# A nanobody against Neptunomonas YfcL

A glutamate on the C-terminal helix of YfcL, a protein from Neptunomonas, sits in the middle of this site, where all three CDR loops of the starting nanobody meet it. Around it lie alanines, leucines, a histidine and more glutamates. Structures and outcomes alike are computed here, so read every effect on binding as a prediction that has not been measured.

Target sequence, possibly a single domain: MPKTNGDTLYNWLLQQELQGDDDRRFYSSYLLGHVSLALADTEELPEQFIERLNQGLNDAIPDDKLSEKDIEGIHALLAEGLK

Starting nanobody: QVKLEESGGGSVQAGGSLRLSCAASGHTDDSGLMGWFRQVPGKEREGVARIIRVNGLTWYADSVRDRFTISQDNAKNTVYLQMNSLKLEDTAIYYCTLTRLRRDGSGGYETVWGQGTQVTVSS

Structure prediction before any mutation:
Amino acid sequence: MPKTNGDTLYNWLLQQELQGDDDRRFYSSYLLGHVSLALADTEELPEQFIERLNQGLNDAIPDDKLSEKDIEGIHALLAEGLK
Amino acid sequence: QVKLEESGGGSVQAGGSLRLSCAASGHTDDSGLMGWFRQVPGKEREGVARIIRVNGLTWYADSVRDRFTISQDNAKNTVYLQMNSLKLEDTAIYYCTLTRLRRDGSGGYETVWGQGTQVTVSS
């Protein structure tokens, strides 16, 4: 059975990381870390990937001393990748 | 062009509730990031809540977590901010936002801002 949201999002983010815009590379790199963790945590229950990813981001973003601009960019890139 | 129109602001006593609405018009792309910022005069704008329209993922500032809820009605291109247990410090101009990829090919993001709606909390 083909993998869906998790693997597709991961590969899409890799492509975004190769773009030359520094902000987009930062946002994609940040998300890739969390996507990787969520994929590992949901290997046996892939349908839980989105919920686990959301939990990880909500837990981490407040502690990572991100600017409002960076928080907005991270969320906007994630929104684009989930289309 | 996309326009955002906020409504639902006003005056309320501390401990009360308000519900803000933001209707998007002029564009049919439903996949962006929508949210709310607020600004106290003389201070920088701060993020309040965000929602990813495609799947409903949400984010809240620590100061409003568990008191405010962002939600959406995608059929109406509208997001809502339910504000409960309001405090004096919640007094601000609240702005609806839509953030999406720039159409000029730059790869950057642009944010469309509403005109703002005043929320005043009094003791």
């Amino acid at each position: 059975m083909p993998k869906t949201n998790g693997d597709t999002l991961y590969n899409w983010l890799l492509q975004q990381e190769l773009q030359g815009d520094d902000d987009r590379r930062f946002y994609s790199s940040y998300l890739l870390g969390h996507v990787s963790l969520a994929l590992a945590d949901t290997e046996e229950l892939p349908e839980q990937f989105i919920e686990r990813l959301n939990q990880g981001l909500n837990d981490a973003i407040p502690d990572d001393k991100l600017s409002e601009k960076d928080i907005e960019g991270i969320h906007a890139l994630l929104a684009e990748g989930l289309k | 062009q996309v326009k955002l129109e906020e409504s639902g602001g006003g005056s309320v006593q501390a401990g009360g509730s308000l519900r803000l609405s933001c209707a998007a018009s002029g564009h049919t792309d439903d996949s962006g990031l929508m949210g709310w910022f607020r600004q106290v005069p003389g201070k920088e704008r701060e993020g309040v809540a965000r929602i990813i329209r495609v799947n409903g993922l949400t984010w809240y500032a620590d100061s409003v977590r568990d008191r405010f809820t962002i939600s959406q009605d995608n059929a109406k291109n509208t997001v809502y901010l339910q504000m409960n247990s309001l405090k004096l410090e919640d007094t601000a101009i609240y702005y609806c936002t839509l953030t999406r990829l720039r159409r000029d090919g730059s790869g950057g993001y642009e944010t469309v801002w509403g005109q703002g709606t005043q929320v005043t909390v009094s003791s």

Numbering runs sequentially along each chain, without an antibody scheme. The central glutamate is target E72, which forms a salt bridge with binder R50 and also touches binder L33, F37 and T99. Each round makes one swap in the running best and is compared with it.

## CDR1 along the C-terminal helix

Round 1 makes the swap G32L in CDR1, where the glycine only grazes target A79. The swap is expected to help a great deal, and it enters the running best. The leucine rests against target A79, E80 and K83, probably covering helix surface that glycine leaves bare. CDR3 also adjusts, with binder L101 reaching target E80 and binder Y109 reaching target Y27 and G73, while a few contacts elsewhere lapse.

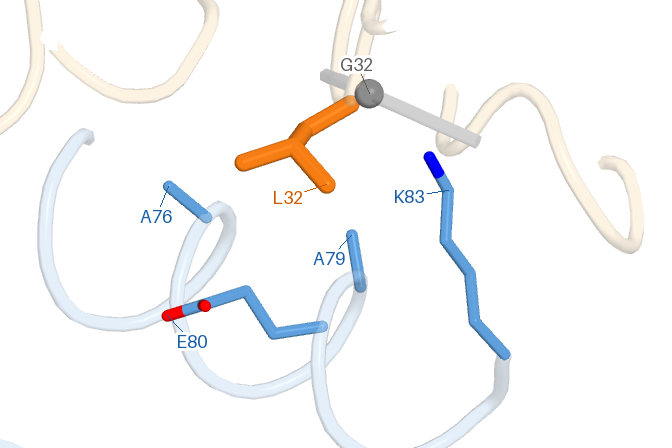
G32L beside target A76, A79, E80 and K83, with the old residue in gray, the new side chain in orange and the target's residues in blue. The close-ups each come from a single predicted structure, whose polar contacts are dashed; the text goes by what most predictions agree on, which may be fewer bonds.

Round 2 tries L32D, replacing the leucine that now lies on target A79, E80 and K83. This is predicted to destabilize the complex, so leucine stays. The aspartate finds no lasting partner, and in CDR2, T58 loses its backbone hydrogen bond to target N58 while W59 leaves target I61 and I71. A new salt bridge from binder D29 to target K83 does not make up the difference. A short, charged side chain probably covers this patch poorly, especially so near target E80.

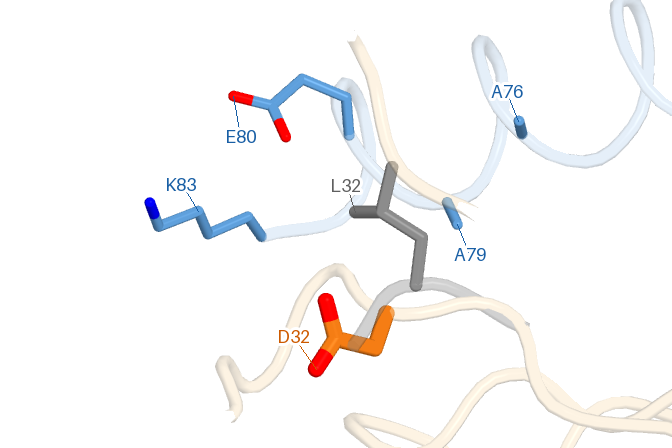
L32D with target A76, A79, E80 and K83.

Next door, binder L33 sits against target E72, H75 and A76, and round 3 tests L33K. The swap is expected to hurt badly and is dropped. No reliable binding arrangement emerges for the variant. Although lysine could in principle pair with E72, this spot seems to need a close nonpolar fit, and burying a charge there would be costly.

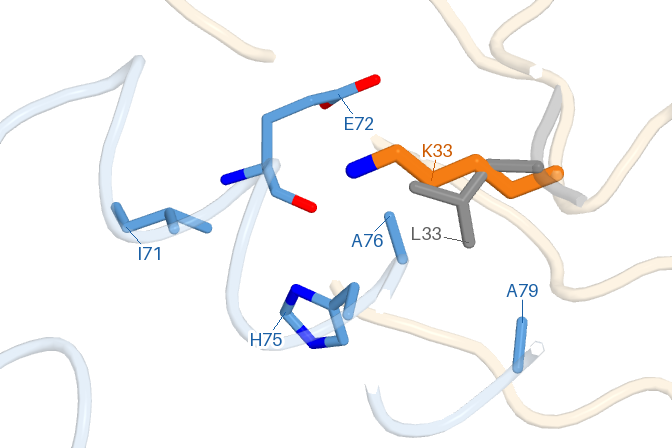
An overlay of L33K with target I71, E72, H75, A76 and A79.

## CDR3 and CDR2 at the charged residues

Round 4 moves to CDR3 with Y109W. The tyrosine hydrogen-bonds to target R24, E80 and the backbone of L77, and lies against Y27, G73 and A76. Strong destabilization of the complex is predicted, and the running best is unchanged. The nanobody adopts a different pose, in which the tryptophan touches target F26 and hydrogen-bonds to D23 and D70. The larger ring probably cannot reproduce tyrosine's fit and polar contacts at the original site.

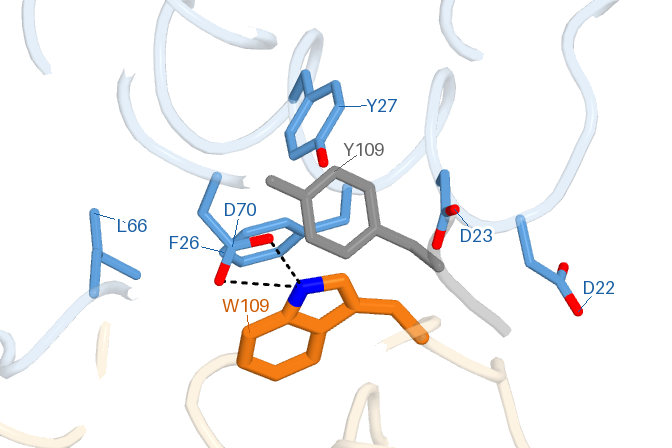
An overlay of Y109W with target D22, D23, F26, Y27, L66 and D70.

In CDR2, R50 forms salt bridges with target E68 and E72 and touches I71. Round 5 introduces R50W, which is expected to hurt and is not kept. The tryptophan lies across target I71, E72 and H75 and hydrogen-bonds to H75, and binder T111 gains a hydrogen bond to E72. However, the salt bridges are gone, and binder L33, F37 and T99 lose packing on the glutamates. The ring's surface contact appears to be only a partial substitute for arginine's charge.

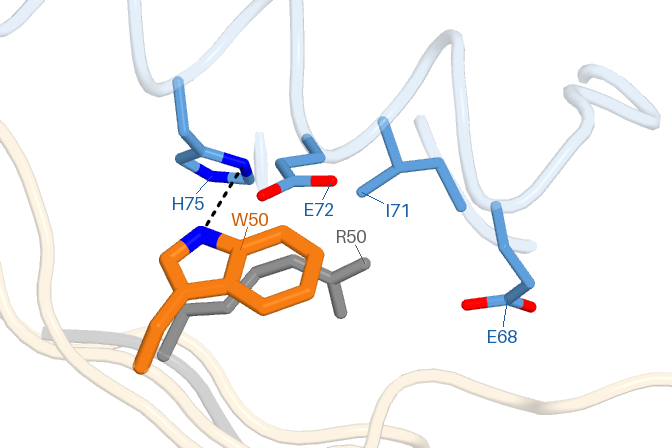
R50W with target E68, I71, E72 and H75.

Round 6 tests Y109M on the tyrosine that links target R24 to E80. The prediction is a much less stable complex, so the swap is set aside. The variant has no dependable pose. Methionine offers flexible nonpolar bulk, but it lacks both the flat ring and the hydroxyl that this site seems to use.

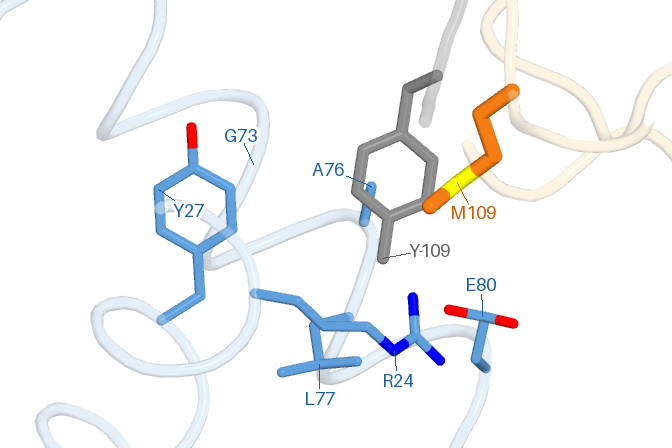
An overlay of Y109M with target R24, Y27, G73, A76, L77 and E80.

With R50N, round 7 puts a small amide in place of the arginine paired with target E68 and E72. This is expected to hurt severely, and arginine remains. The modelling yields no convincing complex. Asparagine has neither arginine's charge and reach nor tryptophan's broad surface, which may be why it fares worse than either.

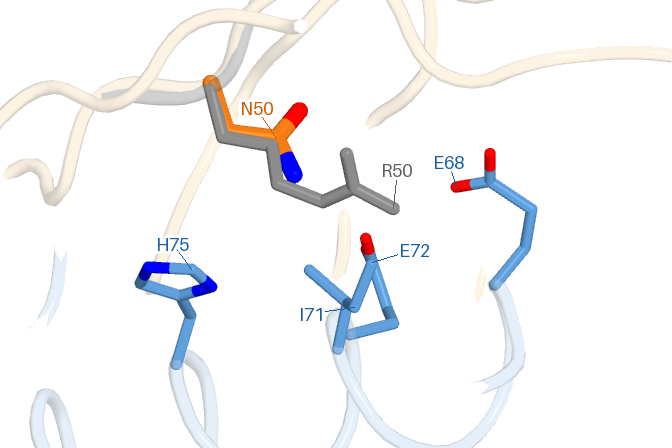
An overlay of R50N with target E68, I71, E72 and H75.

Round 8, Y109F, keeps the ring that lies on target Y27, G73 and A76 and removes only its hydroxyl. The swap is predicted to destabilize the complex greatly and is discarded. No well-defined pose is found. Since the side chains differ by a single oxygen, the result points to tyrosine's hydrogen bonds with target R24, E80 and the L77 backbone as a major part of its contribution.

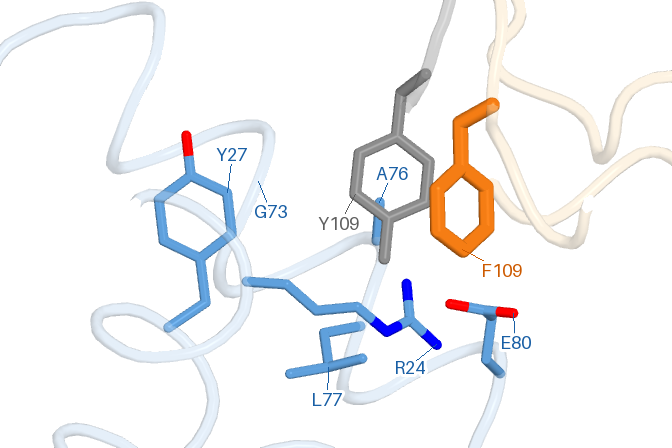
An overlay of Y109F with target R24, Y27, G73, A76, L77 and E80.

## Across the three loops

Round 9 makes D30S in CDR1, where the aspartate just brushes target K83. Binding is expected to stay about the same, and the running best keeps D30. The serine has no regular contact with the target, and binder L33 loses its contact with target E72. The aspartate's loose approach to the lysine evidently contributes little, as is common for exposed charges at the edge of an interface.

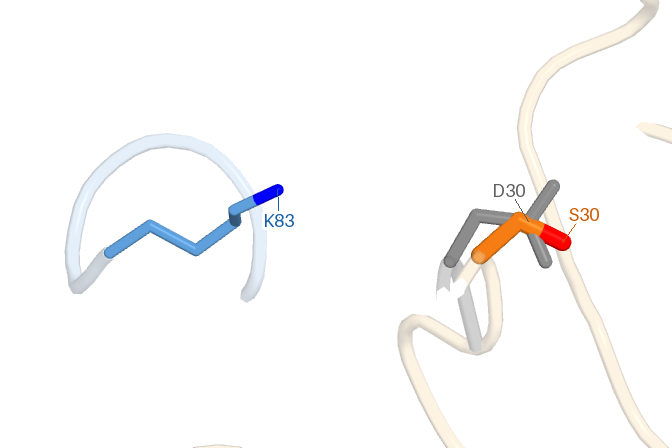
D30S near target K83.

In round 10, Y109E places a carboxylate where tyrosine hydrogen-bonds to target R24 and E80. A large destabilizing effect is predicted, and the swap goes no further. The variant lacks a credible pose. Glutamate might attract R24, but it would also face a like charge in E80, and it brings no ring to lay on the helix.

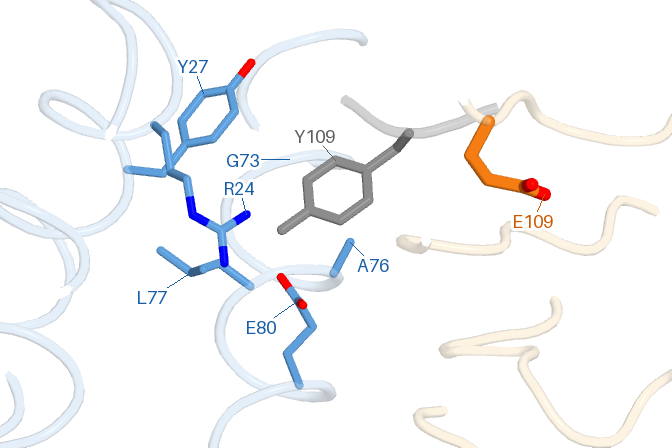
An overlay of Y109E with target R24, Y27, G73, A76, L77 and E80.

Binder L57 in CDR2 leans on target I50 and N54, and round 11 enlarges it with L57F. The complex is predicted to be about as stable as before, so L57 is retained. Phenylalanine keeps the contact with N54 but loses I50. This position seems to have room for either hydrophobic shape, with no reward for the added size.

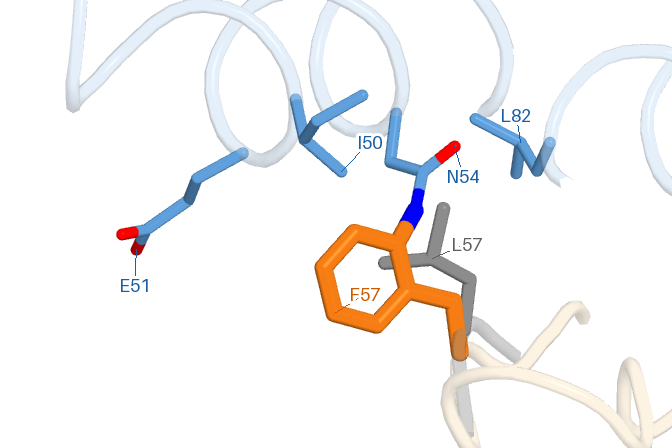
L57F with target I50, E51, N54 and L82.

Round 12 tries G107A in CDR3, at a glycine whose backbone hydrogen-bonds to target R24. It is expected neither to help nor to hurt appreciably, and it is not carried forward. The alanine gives up that bond and only skims target D21. Around target E72, binder R50 trades its salt bridge for packing, L33 loses contact and T111 gains a hydrogen bond. These shifts may offset one another, and the glycine's bond appears dispensable.

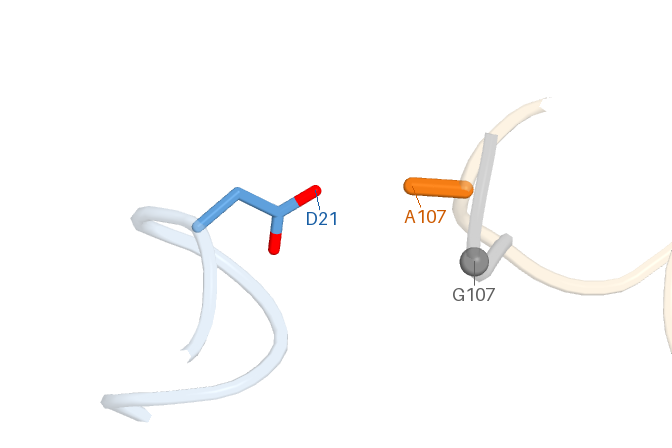
G107A near target D21.

Round 13 brings L33F to the leucine resting on target E72, H75 and A76. The complex is predicted to be far less stable, and leucine is kept. Phenylalanine still touches H75 and A76 but not E72. Binder F37, R50 and W59 also lose packing on target E68, I71 and I61, respectively. The rigid ring probably displaces its neighbours. Together with L33K, this suggests that the position needs leucine's shape as well as its nonpolar character.

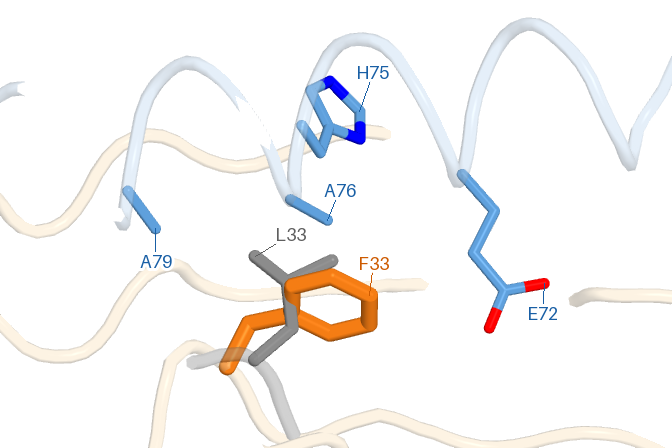
L33F with target E72, H75, A76 and A79.

In CDR2, V54 touches target L82 at the end of the helix, and round 14 tests V54F. The swap is expected to hurt substantially and is left out. No trustworthy pose results, so there are no new contacts to explain the loss. One possibility is that the ring is too bulky for the space beside L82.

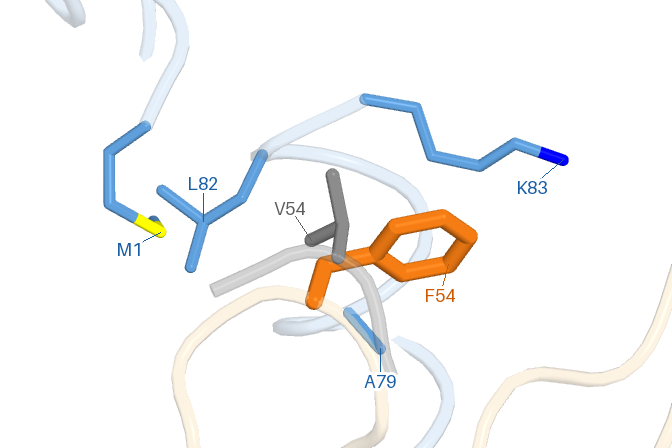
An overlay of V54F with target M1, A79, L82 and K83.

Round 15 makes S31A in CDR1, where the serine has only a glancing contact with target K83. This is predicted to stabilize the complex, and the running best now carries G32L/S31A. The alanine makes no consistent target contact. Binder R50 gains packing on target E72, while binder L32 loses K83. These contacts do not clearly explain the gain, which may come indirectly from the shape of the loop.

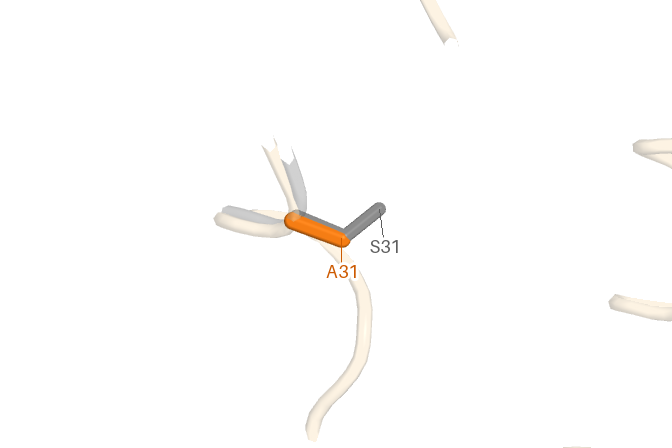
S31A, with no target residue close enough to be drawn.

## The polar network around target R24, E68, E72 and E80

Round 16 repeats Y109W with A31 in place. Here the tyrosine hydrogen-bonds to target R24, E80 and the L77 backbone, and nestles against Y27, G73, A76 and E80. Once again the swap is expected to hurt greatly, and it is rejected. The nanobody shifts pose, with tryptophan meeting target D23, F26 and D70 as in round 4. The change in CDR1 apparently does nothing to make the larger ring fit.

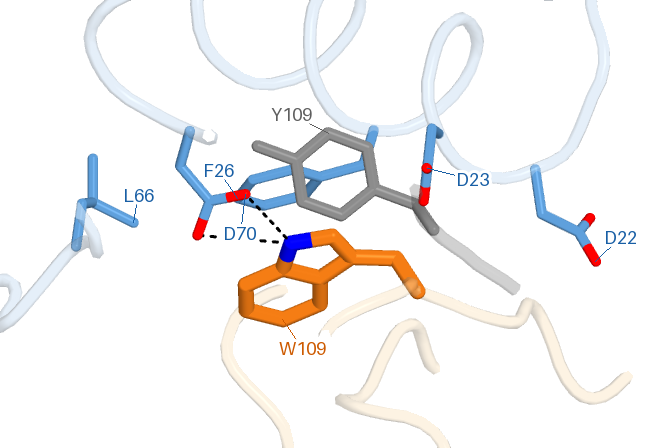
An overlay of Y109W with target D22, D23, F26, L66 and D70.

Y109L, in round 17, puts a branched hydrocarbon in place of the same tyrosine between target R24 and E80. The swap is predicted to destabilize the complex sharply, so tyrosine stays. The model cannot place the variant with confidence. Like methionine and phenylalanine, leucine has no hydroxyl to offer the polar groups here, which is the likely problem.

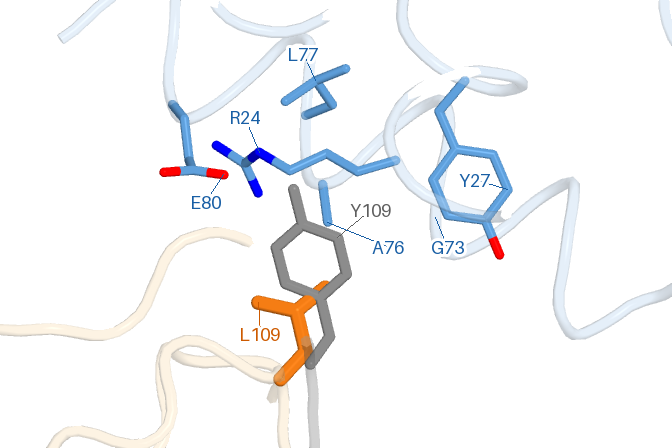
An overlay of Y109L with target R24, Y27, G73, A76, L77 and E80.

Round 18 reverses a charge with R50E. In the running best, the arginine pairs with target E68 and E72 and lies along I71, E72 and H75. The reversal is expected to hurt a great deal and is not adopted. The nanobody takes up another pose, where the glutamate forms a salt bridge with target R25, hydrogen-bonds to S29 and sits near the like charge of E17. Repulsion from E68 and E72 probably disfavors the original arrangement.

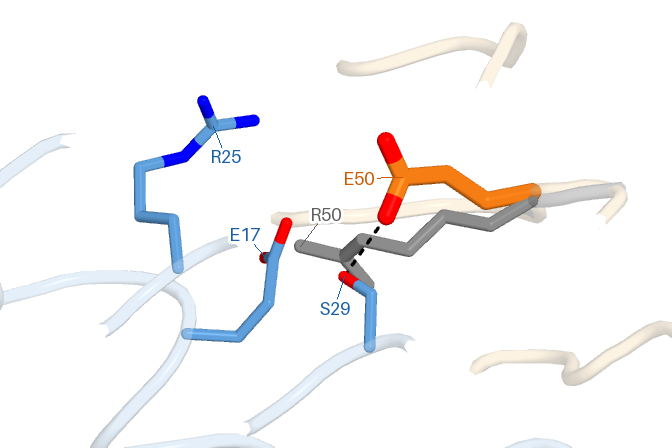
An overlay of R50E with target E17, R25 and S29.

Round 19 tests Y109H, offering a smaller polar ring in place of the tyrosine bonded to target R24, E80 and the L77 backbone. Severe destabilization is predicted, and the running best stands. The pose changes much as it does with tryptophan, and the histidine hydrogen-bonds to target D23 and D70 and touches F26. Histidine can form hydrogen bonds, but it is probably too short to make them where tyrosine's hydroxyl does.

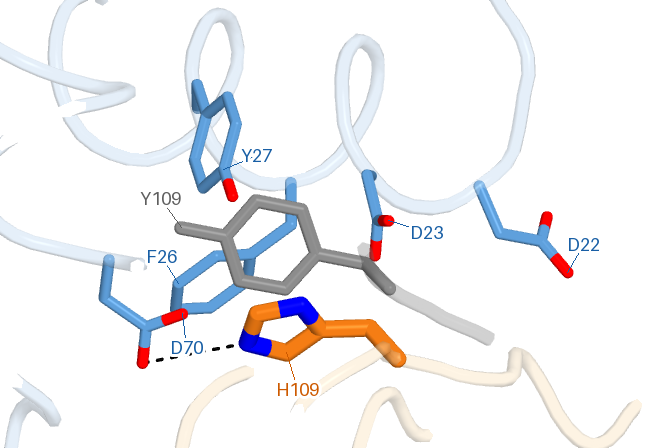
An overlay of Y109H with target D22, D23, F26, Y27 and D70.

## What the site asks of a binder

The best design overall carries G32L/S31A. It is predicted to form a much more stable complex than the starting nanobody, although its modelled interface is only moderately certain.

Final sequence: QVKLEESGGGSVQAGGSLRLSCAASGHTDDALLMGWFRQVPGKEREGVARIIRVNGLTWYADSVRDRFTISQDNAKNTVYLQMNSLKLEDTAIYYCTLTRLRRDGSGGYETVWGQGTQVTVSS

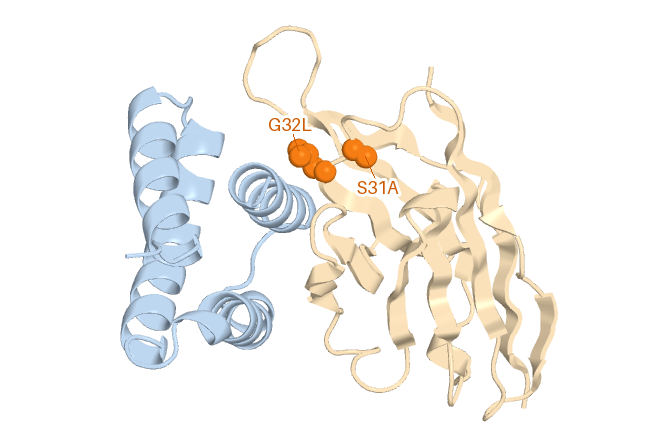
The whole final complex, with the target in pale blue, the binder in pale orange and the side chains that differ from the start as orange spheres.

The predictions favor a binder that covers the target's C-terminal helix with well-fitted nonpolar side chains and meets its charges with specific partners. Binder position 109 calls for tyrosine, with its ring against target Y27, G73 and A76 and its hydroxyl apparently serving R24, E80 and the L77 backbone. Position 50 favors arginine, long and positive, opposite target E68 and E72. Leucine suits position 33 over target E72, H75 and A76, and also position 32 over A79 and E80, where it brings the largest predicted gain. Valine is preferred at position 54 beside target L82, and alanine at 31 seems to help indirectly.

Binder I52, W59 and T99 also contribute contacts, but their preferences are untested. Positions 30, 57 and 107 each tolerate the one swap tried, with no expected benefit. The predictions argue against aspartate at 32, lysine at 33, phenylalanine at 33 or 54, and removing or reversing the charge at 50. They also disfavor every replacement tried for Y109, even one as close as phenylalanine.